# Mutating a minibinder against DnaJ

The target was the molecular chaperone DnaJ from Leptospira.

Target sequence: MSPHSSLEETIRSFLETFQGGVKDSDQEISALLLEFSGLLFENPEEEKGKKIQVSDLTGFELDEFLNFYLEDMFPEDSRIRGKAKEFLKKFRKYLDKNSLLNQEQLEDWKEFFKENEIQ

Starting binder: RRRRRRFRRRWRRKLGGDDASDDAGAFLEALRRRLVAVGAGSSIAYAAVRRLRRERPGVRVRKDDVPDDVLDLIDEARTAAVAEARRRRAR

Structure prediction before any mutation:
């Protein structure tokens, strides 16, 4: 695995590990997370070959996604945040198992999980 | 209200800390100008902060000194980006 795989490539690899196929909810959340990341990090005038990395998602960005972005995009969908929490729980385990976050990043994600009562 | 206060608190902590360097005021003014110049509808607020930090390494801003109007400009940019995203997803 490339040591500098983009967020998109990493999510694609994560979803490929699913036995029996990828659930609709995980497809939905993964697409939303990628769209959110694009809105947050991409600047067409300044994005000269720079790809969004997994390391660009800290607890700050995850909190923005979970508690602001999803609520604003889908104010009437009471299930979307729960779906997002379940996706992020599995994604964090994958990232940890594959050493795709260093210790500082893992601790930052754990604190975000604790603040949002995710497992 | 309470959601807006949470938003402002989080962004104040993202932008600043417990002390300020002498150039903190200049940093905040430059940020305000970039946010006004770029307008709404994209990732511009976050990109503006990151770029300005690269151009001015070592600048420290006291979180309580971040003006409300800077936070409002960030919120406006975020809201416009979400509105644009919702329009693009409409089917």
């Amino acid at each position: 695995m490339s040591p500098h795989s983009s967020l998109e490539e990493t999510i694609r690899s994560f979803l490929e590990t699913f036995q029996g196929g990828v659930k609709d909810s995980d497809q939905e959340i993964s697409a939303l997370l990628l769209e959110f990341s694009g809105l947050l990090f991409e600047n067409p005038e300044e994005e000269k070959g720079k790809k969004i990395q997994v390391s660009d998602l800290t607890g700050f960005e995850l909190d923005e996604f979970l508690n602001f972005y999803l609520e604003d995009m889908f104010p009437e969908d009471s299930r979307i945040r729960g779906k997002a929490k379940e996706f992020l729980k599995k994604f964090r385990k994958y990232l940890d198992k594959n050493s795709l976050l260093n210790q500082e990043q893992l601790e930052d994600w754990k604190e975000f999980f604790k603040e949002n009562e995710i497992q | 209200r309470r959601r807006r206060r949470r938003f402002r608190r989080r962004w104040r902590r993202k932008l600043g800390g417990d002390d300020a360097s002498d150039d903190a005021g200049a940093f905040l003014e430059a940020l305000r100008r970039r946010l006004v110049a770029v307008g709404a509808g994209s990732s511009i607020a976050y990109a503006a902060v990151r770029r300005l930090r690269r151009e001015r390494p070592g600048v420290r801003v006291r979180k309580d000194d971040v003006p409300d109007d800077v936070l409002d400009l960030i919120d406006e940019a975020r809201t416009a980006a979400v509105a644009e995203a919702r329009r693009r997803r409409a089917r």

None of these binders was made or assayed, so every structure and effect on binding is a prediction.

## Design 1: R10->N, I44->L

Combining R10->N in binder helix 1 with I44->L in helix 3 was predicted to stabilize the complex. R10 had formed salt bridges with target D63 and E64 and lain against F60 and F68. The shorter asparagine kept only F60 and a hydrogen bond to D63, but binder R6 and R9 now reached target N116 and E115, respectively, which may have compensated. Position 44 made no lasting contact with either side chain. This became the working design.

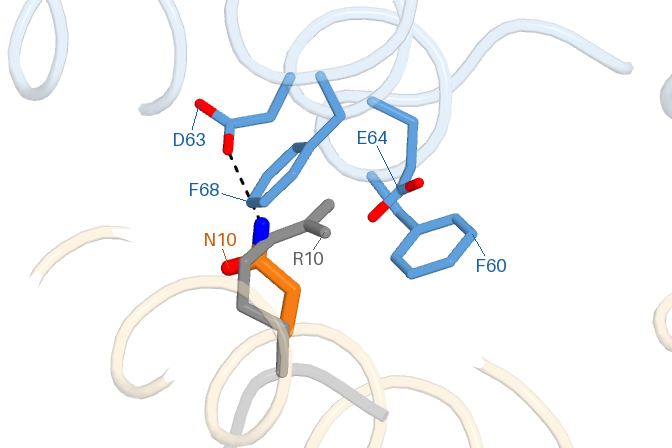
R10->N, with the old side chain gray, the new one orange, and target F60, D63, E64 and F68 blue. In every panel, a dashed line is a polar contact in that particular model; the text counts only contacts that most of the models share.

## Design 2: R50->Y, A85->Y

Two tyrosines, R50->Y in helix 3 and A85->Y in helix 4, were predicted to weaken binding greatly. R50 had rested on target F41, near the like-charged K50, and A85 on target M73. The variant could not be placed reliably on the target, so there were no new contacts to explain the loss.

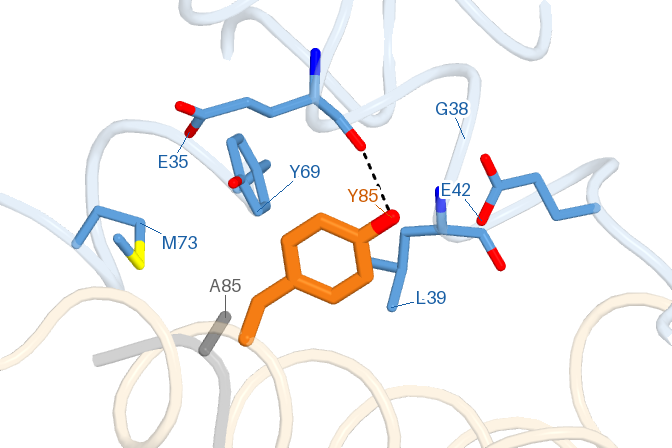
A85->Y with target E35, G38, L39, E42, Y69 and M73.

## Design 3: R3->F, K14->G, A47->V

The mutations R3->F, K14->G and A47->V were predicted to destabilize the complex severely. In helix 1, R3 had paired with target E71 and D72, and K14 with target E61. Neither replacement held a contact, and the valine in helix 3 only grazed target L40. The binder shifted, plausibly because helix 1 had lost two charged anchors.

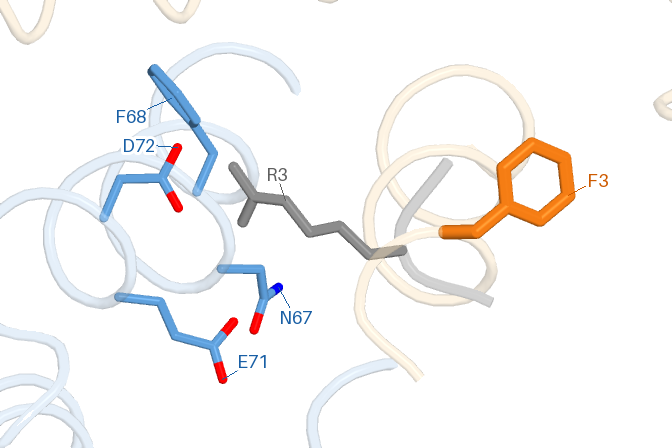
R3->F with target N67, F68, E71 and D72.

## Design 4: F7->R, P57->R

With F7->R in helix 1 and P57->R in a loop, binding was predicted to weaken sharply. R7 still lay against target F68, as the phenylalanine had, and position 57 stayed off the interface. However, the binder moved, and its R3 lost target N67, F68 and D72. A flexible arginine may seat the helix less well than a ring, or the loop may have needed its proline.

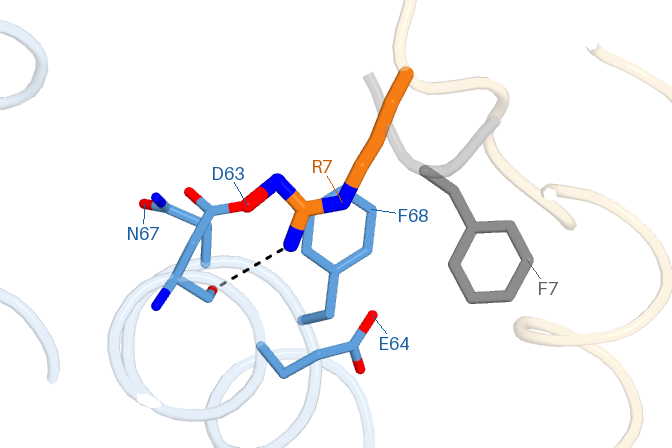
F7->R with target D63, E64, N67 and F68.

## Design 5: F7->Y, R78->M

Pairing F7->Y with R78->M was predicted to destabilize the complex by a wide margin. The first added a hydroxyl to the ring that met target F68, and the second removed the helix 4 charge that paired with target D72. No dependable binding mode emerged, leaving the cause unresolved.

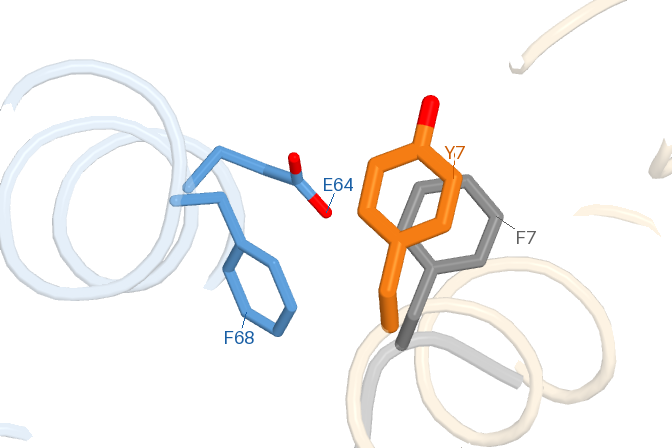
F7->Y with target E64 and F68.

## Design 6: R3->W, A47->Q, R86->H

Together, R3->W, A47->Q and R86->H were predicted to weaken binding. Tryptophan preserved the contact with target F68 but not the salt bridges to E71 and D72. In helix 4, histidine stayed on target M73 while losing the arginine's hydrogen bond to that backbone and its contact with P75. A new hydrogen bond from binder Q47 to the backbone of target F41 apparently did not make up the difference.

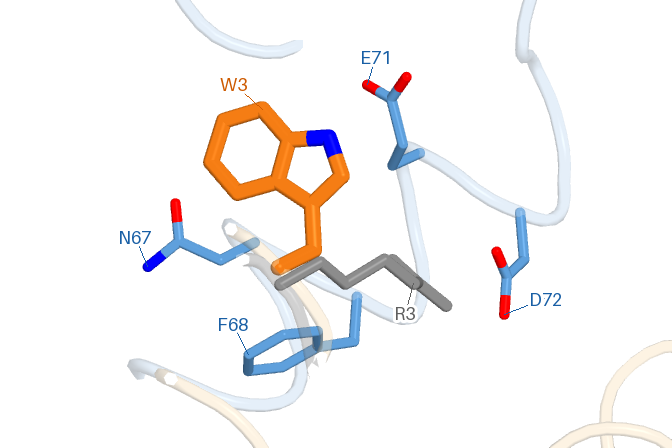
R3->W with target N67, F68, E71 and D72.

## Design 7: Y46->H, A85->I

Next came Y46->H and A85->I, which were predicted to destabilize the complex strongly. In helix 3, Y46 had covered target L40, F41 and F60 and hydrogen-bonded to E61. Histidine bonded to target E45 instead, with the binder displaced, perhaps because a smaller, more polar ring suited that hydrophobic patch poorly. I85 added target L39 to the existing M73 contact, though its bulk could also have contributed to the shift.

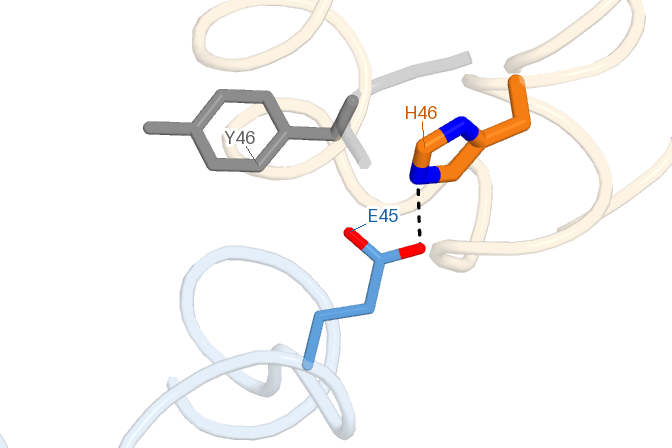
Y46->H with target E45, the old binder superimposed on the new pose.

## Design 8: R51->Q, A85->L, R89->M

The set R51->Q, A85->L and R89->M was predicted to weaken binding. Helix 4 gained packing: L85 reached beyond target M73 to E35, F36 and Y69, while M89 traded target M73 and F74 for L32. Two salt bridges disappeared, from binder R51 to target E45 and from binder R89 to target E35. The extra nonpolar contact seemed to be worth less than what it replaced.

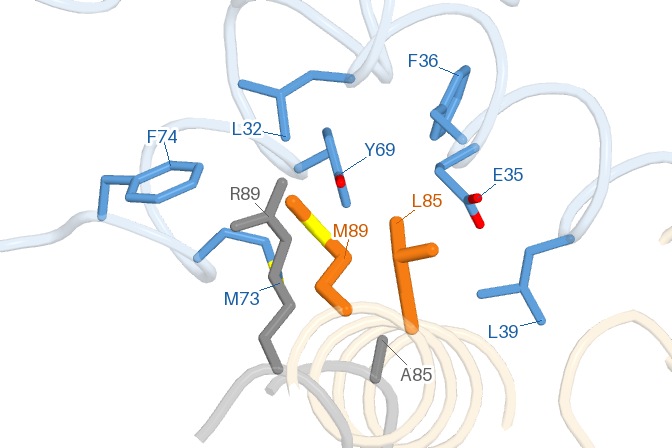
R89->M and A85->L with target L32, E35, F36, L39, Y69, M73 and F74.

## Design 9: R6->H, R89->N

Replacing two arginines, through R6->H and R89->N, was predicted to weaken binding substantially. Their salt bridges to target D63 and E35, respectively, became hydrogen bonds. N89 no longer reached target M73 and F74, and binder R9 lost target E115. Shorter, largely neutral side chains thus found the same acids but probably held them less firmly.

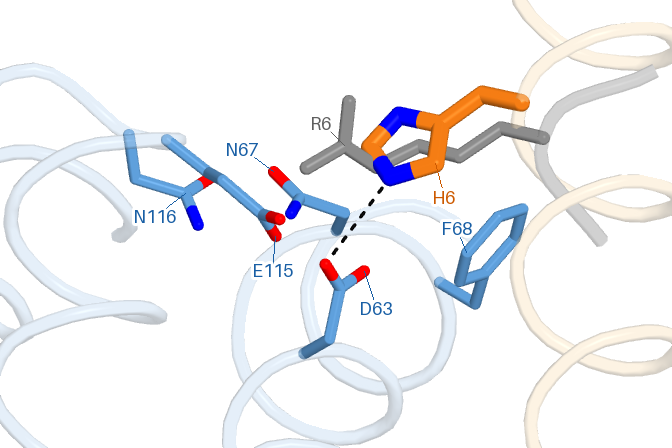
R6->H with target D63, N67, F68, E115 and N116.

## Design 10: R6->L, W11->V, K14->N

Three mutations in helix 1, R6->L, W11->V and K14->N, were predicted to destabilize the complex greatly. L6 touched only target N67, giving up D63, F68 and N116. Valine fell short of target F60, where the tryptophan had rested, and N14 kept F60 without the salt bridge to E61. With charge and bulk both stripped from this face, the binder settled in a different position.

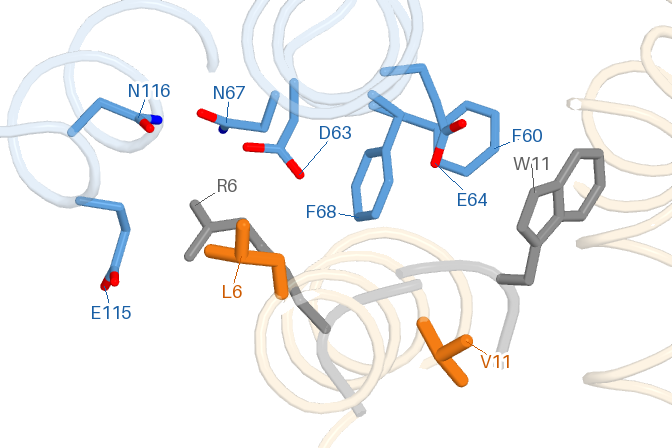
R6->L and W11->V with target F60, D63, E64, N67, F68, E115 and N116.

## Design 11: S43->L, Y46->W

The loop mutation S43->L, made alongside Y46->W, was predicted to weaken binding. Serine had hydrogen-bonded to the backbone of target L39, whereas leucine found no steady partner. Tryptophan retained target L40 and F41 but lost F60 and the hydrogen bond to E61. Both side chains grew, yet both engaged less of the target.

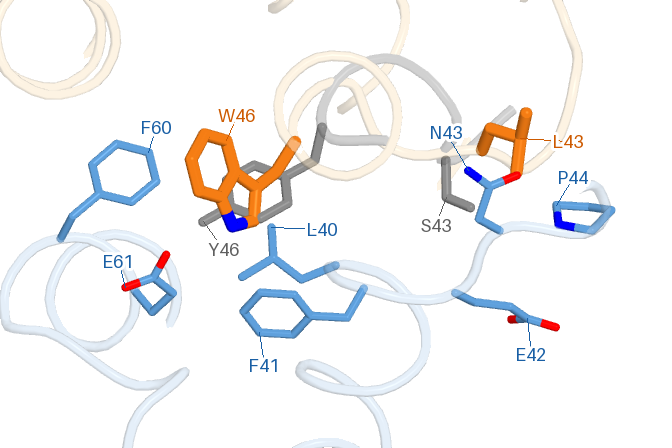
Y46->W and S43->L with target L40, F41, E42, N43, P44, F60 and E61.

## Design 12: R50->Y, R51->Q, L52->F

Three consecutive mutations in helix 3, R50->Y, R51->Q and L52->F, were predicted to strengthen binding. Y50 removed a positive charge near target K50, spread over L40, F41, F60 and E61, and hydrogen-bonded to E61. It took over much of the role of binder Y46, which now bonded to target E64. Q51 exchanged a salt bridge with target E45 for a hydrogen bond to N43, and position 52 remained out of contact.

All three entered the working design. In hindsight, A85->Y looked the likelier problem in design 2, although neither tyrosine was tried alone.

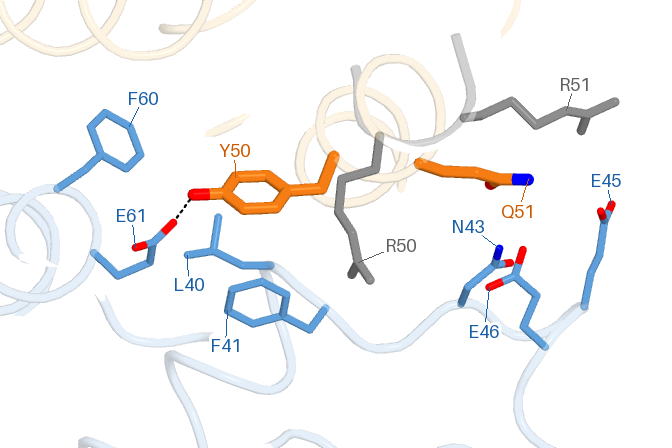
R50->Y and R51->Q with target L40, F41, N43, E45, E46, F60 and E61.

## Design 13: R6->H, K14->I

On this new background, R6->H and K14->I were predicted to destabilize the complex markedly. As in design 9, histidine reduced the salt bridge with target D63 to a hydrogen bond, and binder R9 let go of target E115. Isoleucine stayed against target F60 but could not pair with E61. Packing largely survived, which pointed to the missing charges.

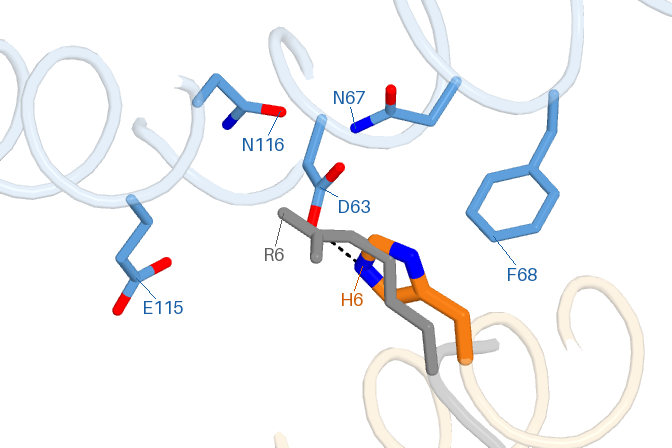
R6->H with target D63, N67, F68, E115 and N116.

## Design 14: R3->E, R9->A, R86->Y

After R3->E, R9->A and R86->Y, binding was predicted to be far weaker. Glutamate brought a negative charge toward target E71 and D72, the former partners of R3, and only brushed F68 and E71. Alanine gave up the salt bridge to target E115. Y86 kept target M73 and hydrogen-bonded to its backbone, so the helix 1 mutations were the more probable cause.

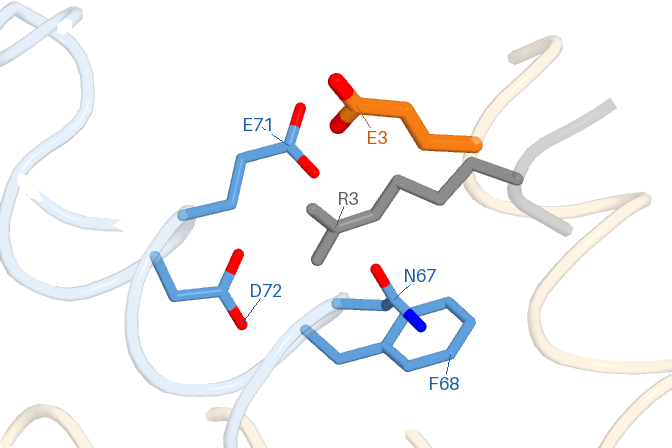
R3->E with target N67, F68, E71 and D72.

## Design 15: Y50->H, R89->F

Introducing Y50->H with R89->F was predicted to destabilize the complex severely. Y50 had spanned target L40, F41, F60 and E61, and R89 had paired with target E35 while lying on M73. Histidine offers less nonpolar surface and phenylalanine no charge, but the variant's placement was too uncertain to show what either did.

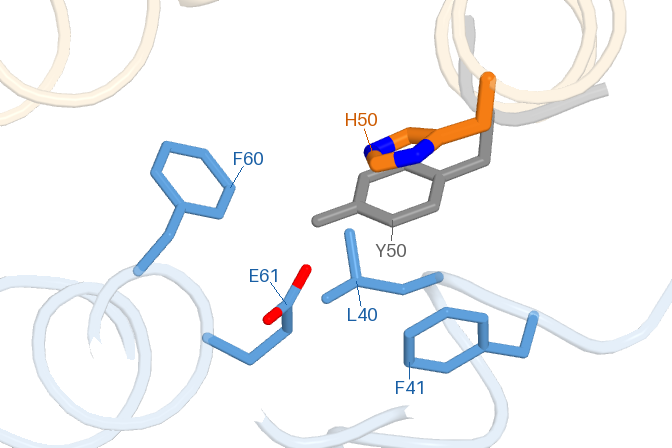
Y50->H with target L40, F41, F60 and E61, the variant overlaid on the earlier design's pose.

## Design 16: R5->E, V36->R

R5->E in helix 1 and V36->R in helix 2 were predicted to stabilize the complex. Neither position contacted the target steadily before or after. Elsewhere, binder W11 gained a hydrogen bond to target E64, and binder L44 settled against target E42 and P44. The effect was presumably indirect, and the contacts did not reveal how it arose. Both mutations joined the working design.

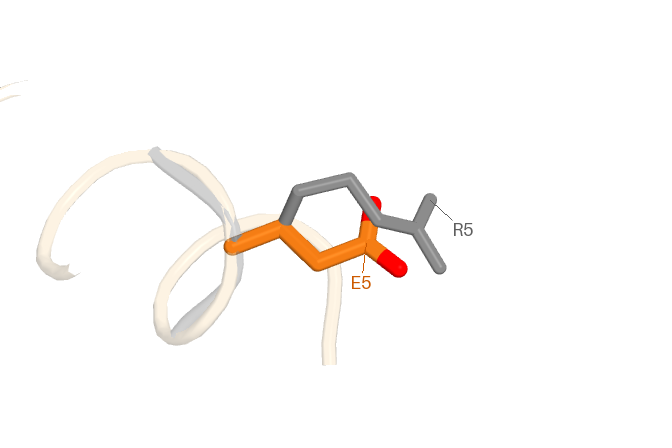
R5->E, with no target residue near enough to draw.

## Design 17: R3->Y, Q51->Y

The pair R3->Y and Q51->Y was predicted to weaken binding greatly. Y3 kept target F68 and hydrogen-bonded to D72, but the salt bridges to E71 and D72 were gone. At position 51, the hydrogen bond moved from the backbone of target L40 to that of F41, while binder L44 and A47 lost some packing. Either change could have mattered, though the lost charge echoed the earlier replacements of R3.

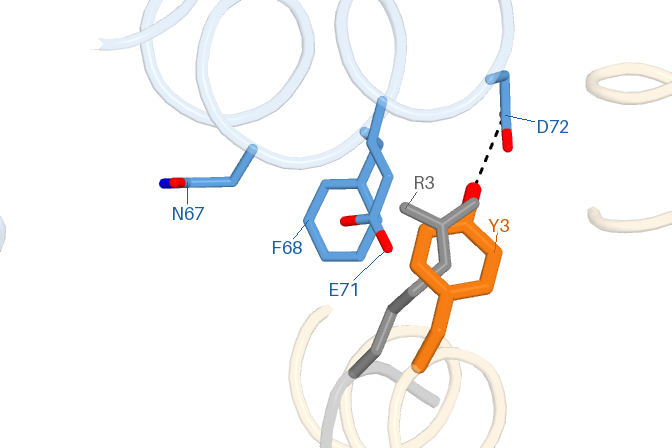
R3->Y with target N67, F68, E71 and D72.

## The final design and what the target wants

Design 16 was the best overall, carrying R5->E, R10->N, V36->R, I44->L, R50->Y, R51->Q and L52->F. It was predicted to bind far more strongly than the starting binder.

Final binder: RRRRERFRRNWRRKLGGDDASDDAGAFLEALRRRLRAVGAGSSLAYAAVYQFRRERPGVRVRKDDVPDDVLDLIDEARTAAVAEARRRRAR

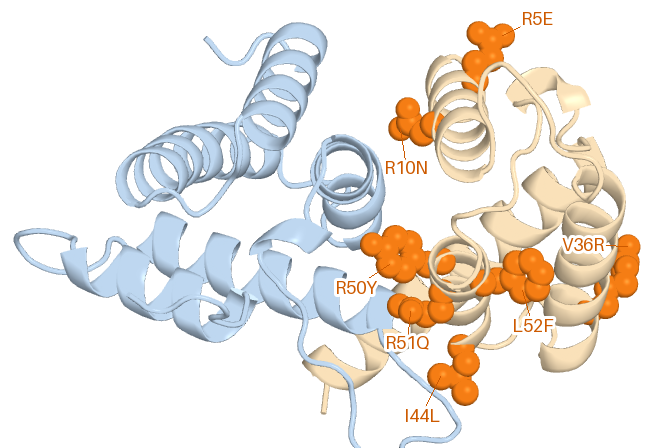
The final complex, with the target pale blue, the binder pale orange and the side chains that differ from the start as orange spheres.

Because mutations always came in groups, preferences at single positions are inferences. On helix 1, the predictions favored long, positive side chains that pair with acids while lying against aromatic rings: R3 at target E71, D72 and F68, R6 at target D63 and F68, and K14 at target E61 and F60. Binder F7 and W11 covered those same rings, and binder R9 and R13 paired with target E115. Position 10 could do without its charge.

On helix 3, they favored tyrosines at 46 and 50, with rings on the hydrophobic patch around target L40 and hydrogen bonds to target E64 and E61, respectively. On helix 4, they favored a small A85 beside V82 on target M73, with binder R78, R86 and R89 engaging target D72, M73 and E35.

The changes to avoid, by these predictions, were neutralizing or reversing the charges at binder positions 3, 6, 14 and 89, replacing F7 or either tyrosine, and enlarging A85. Extra hydrophobic bulk did not rescue the designs that gave up those salt bridges.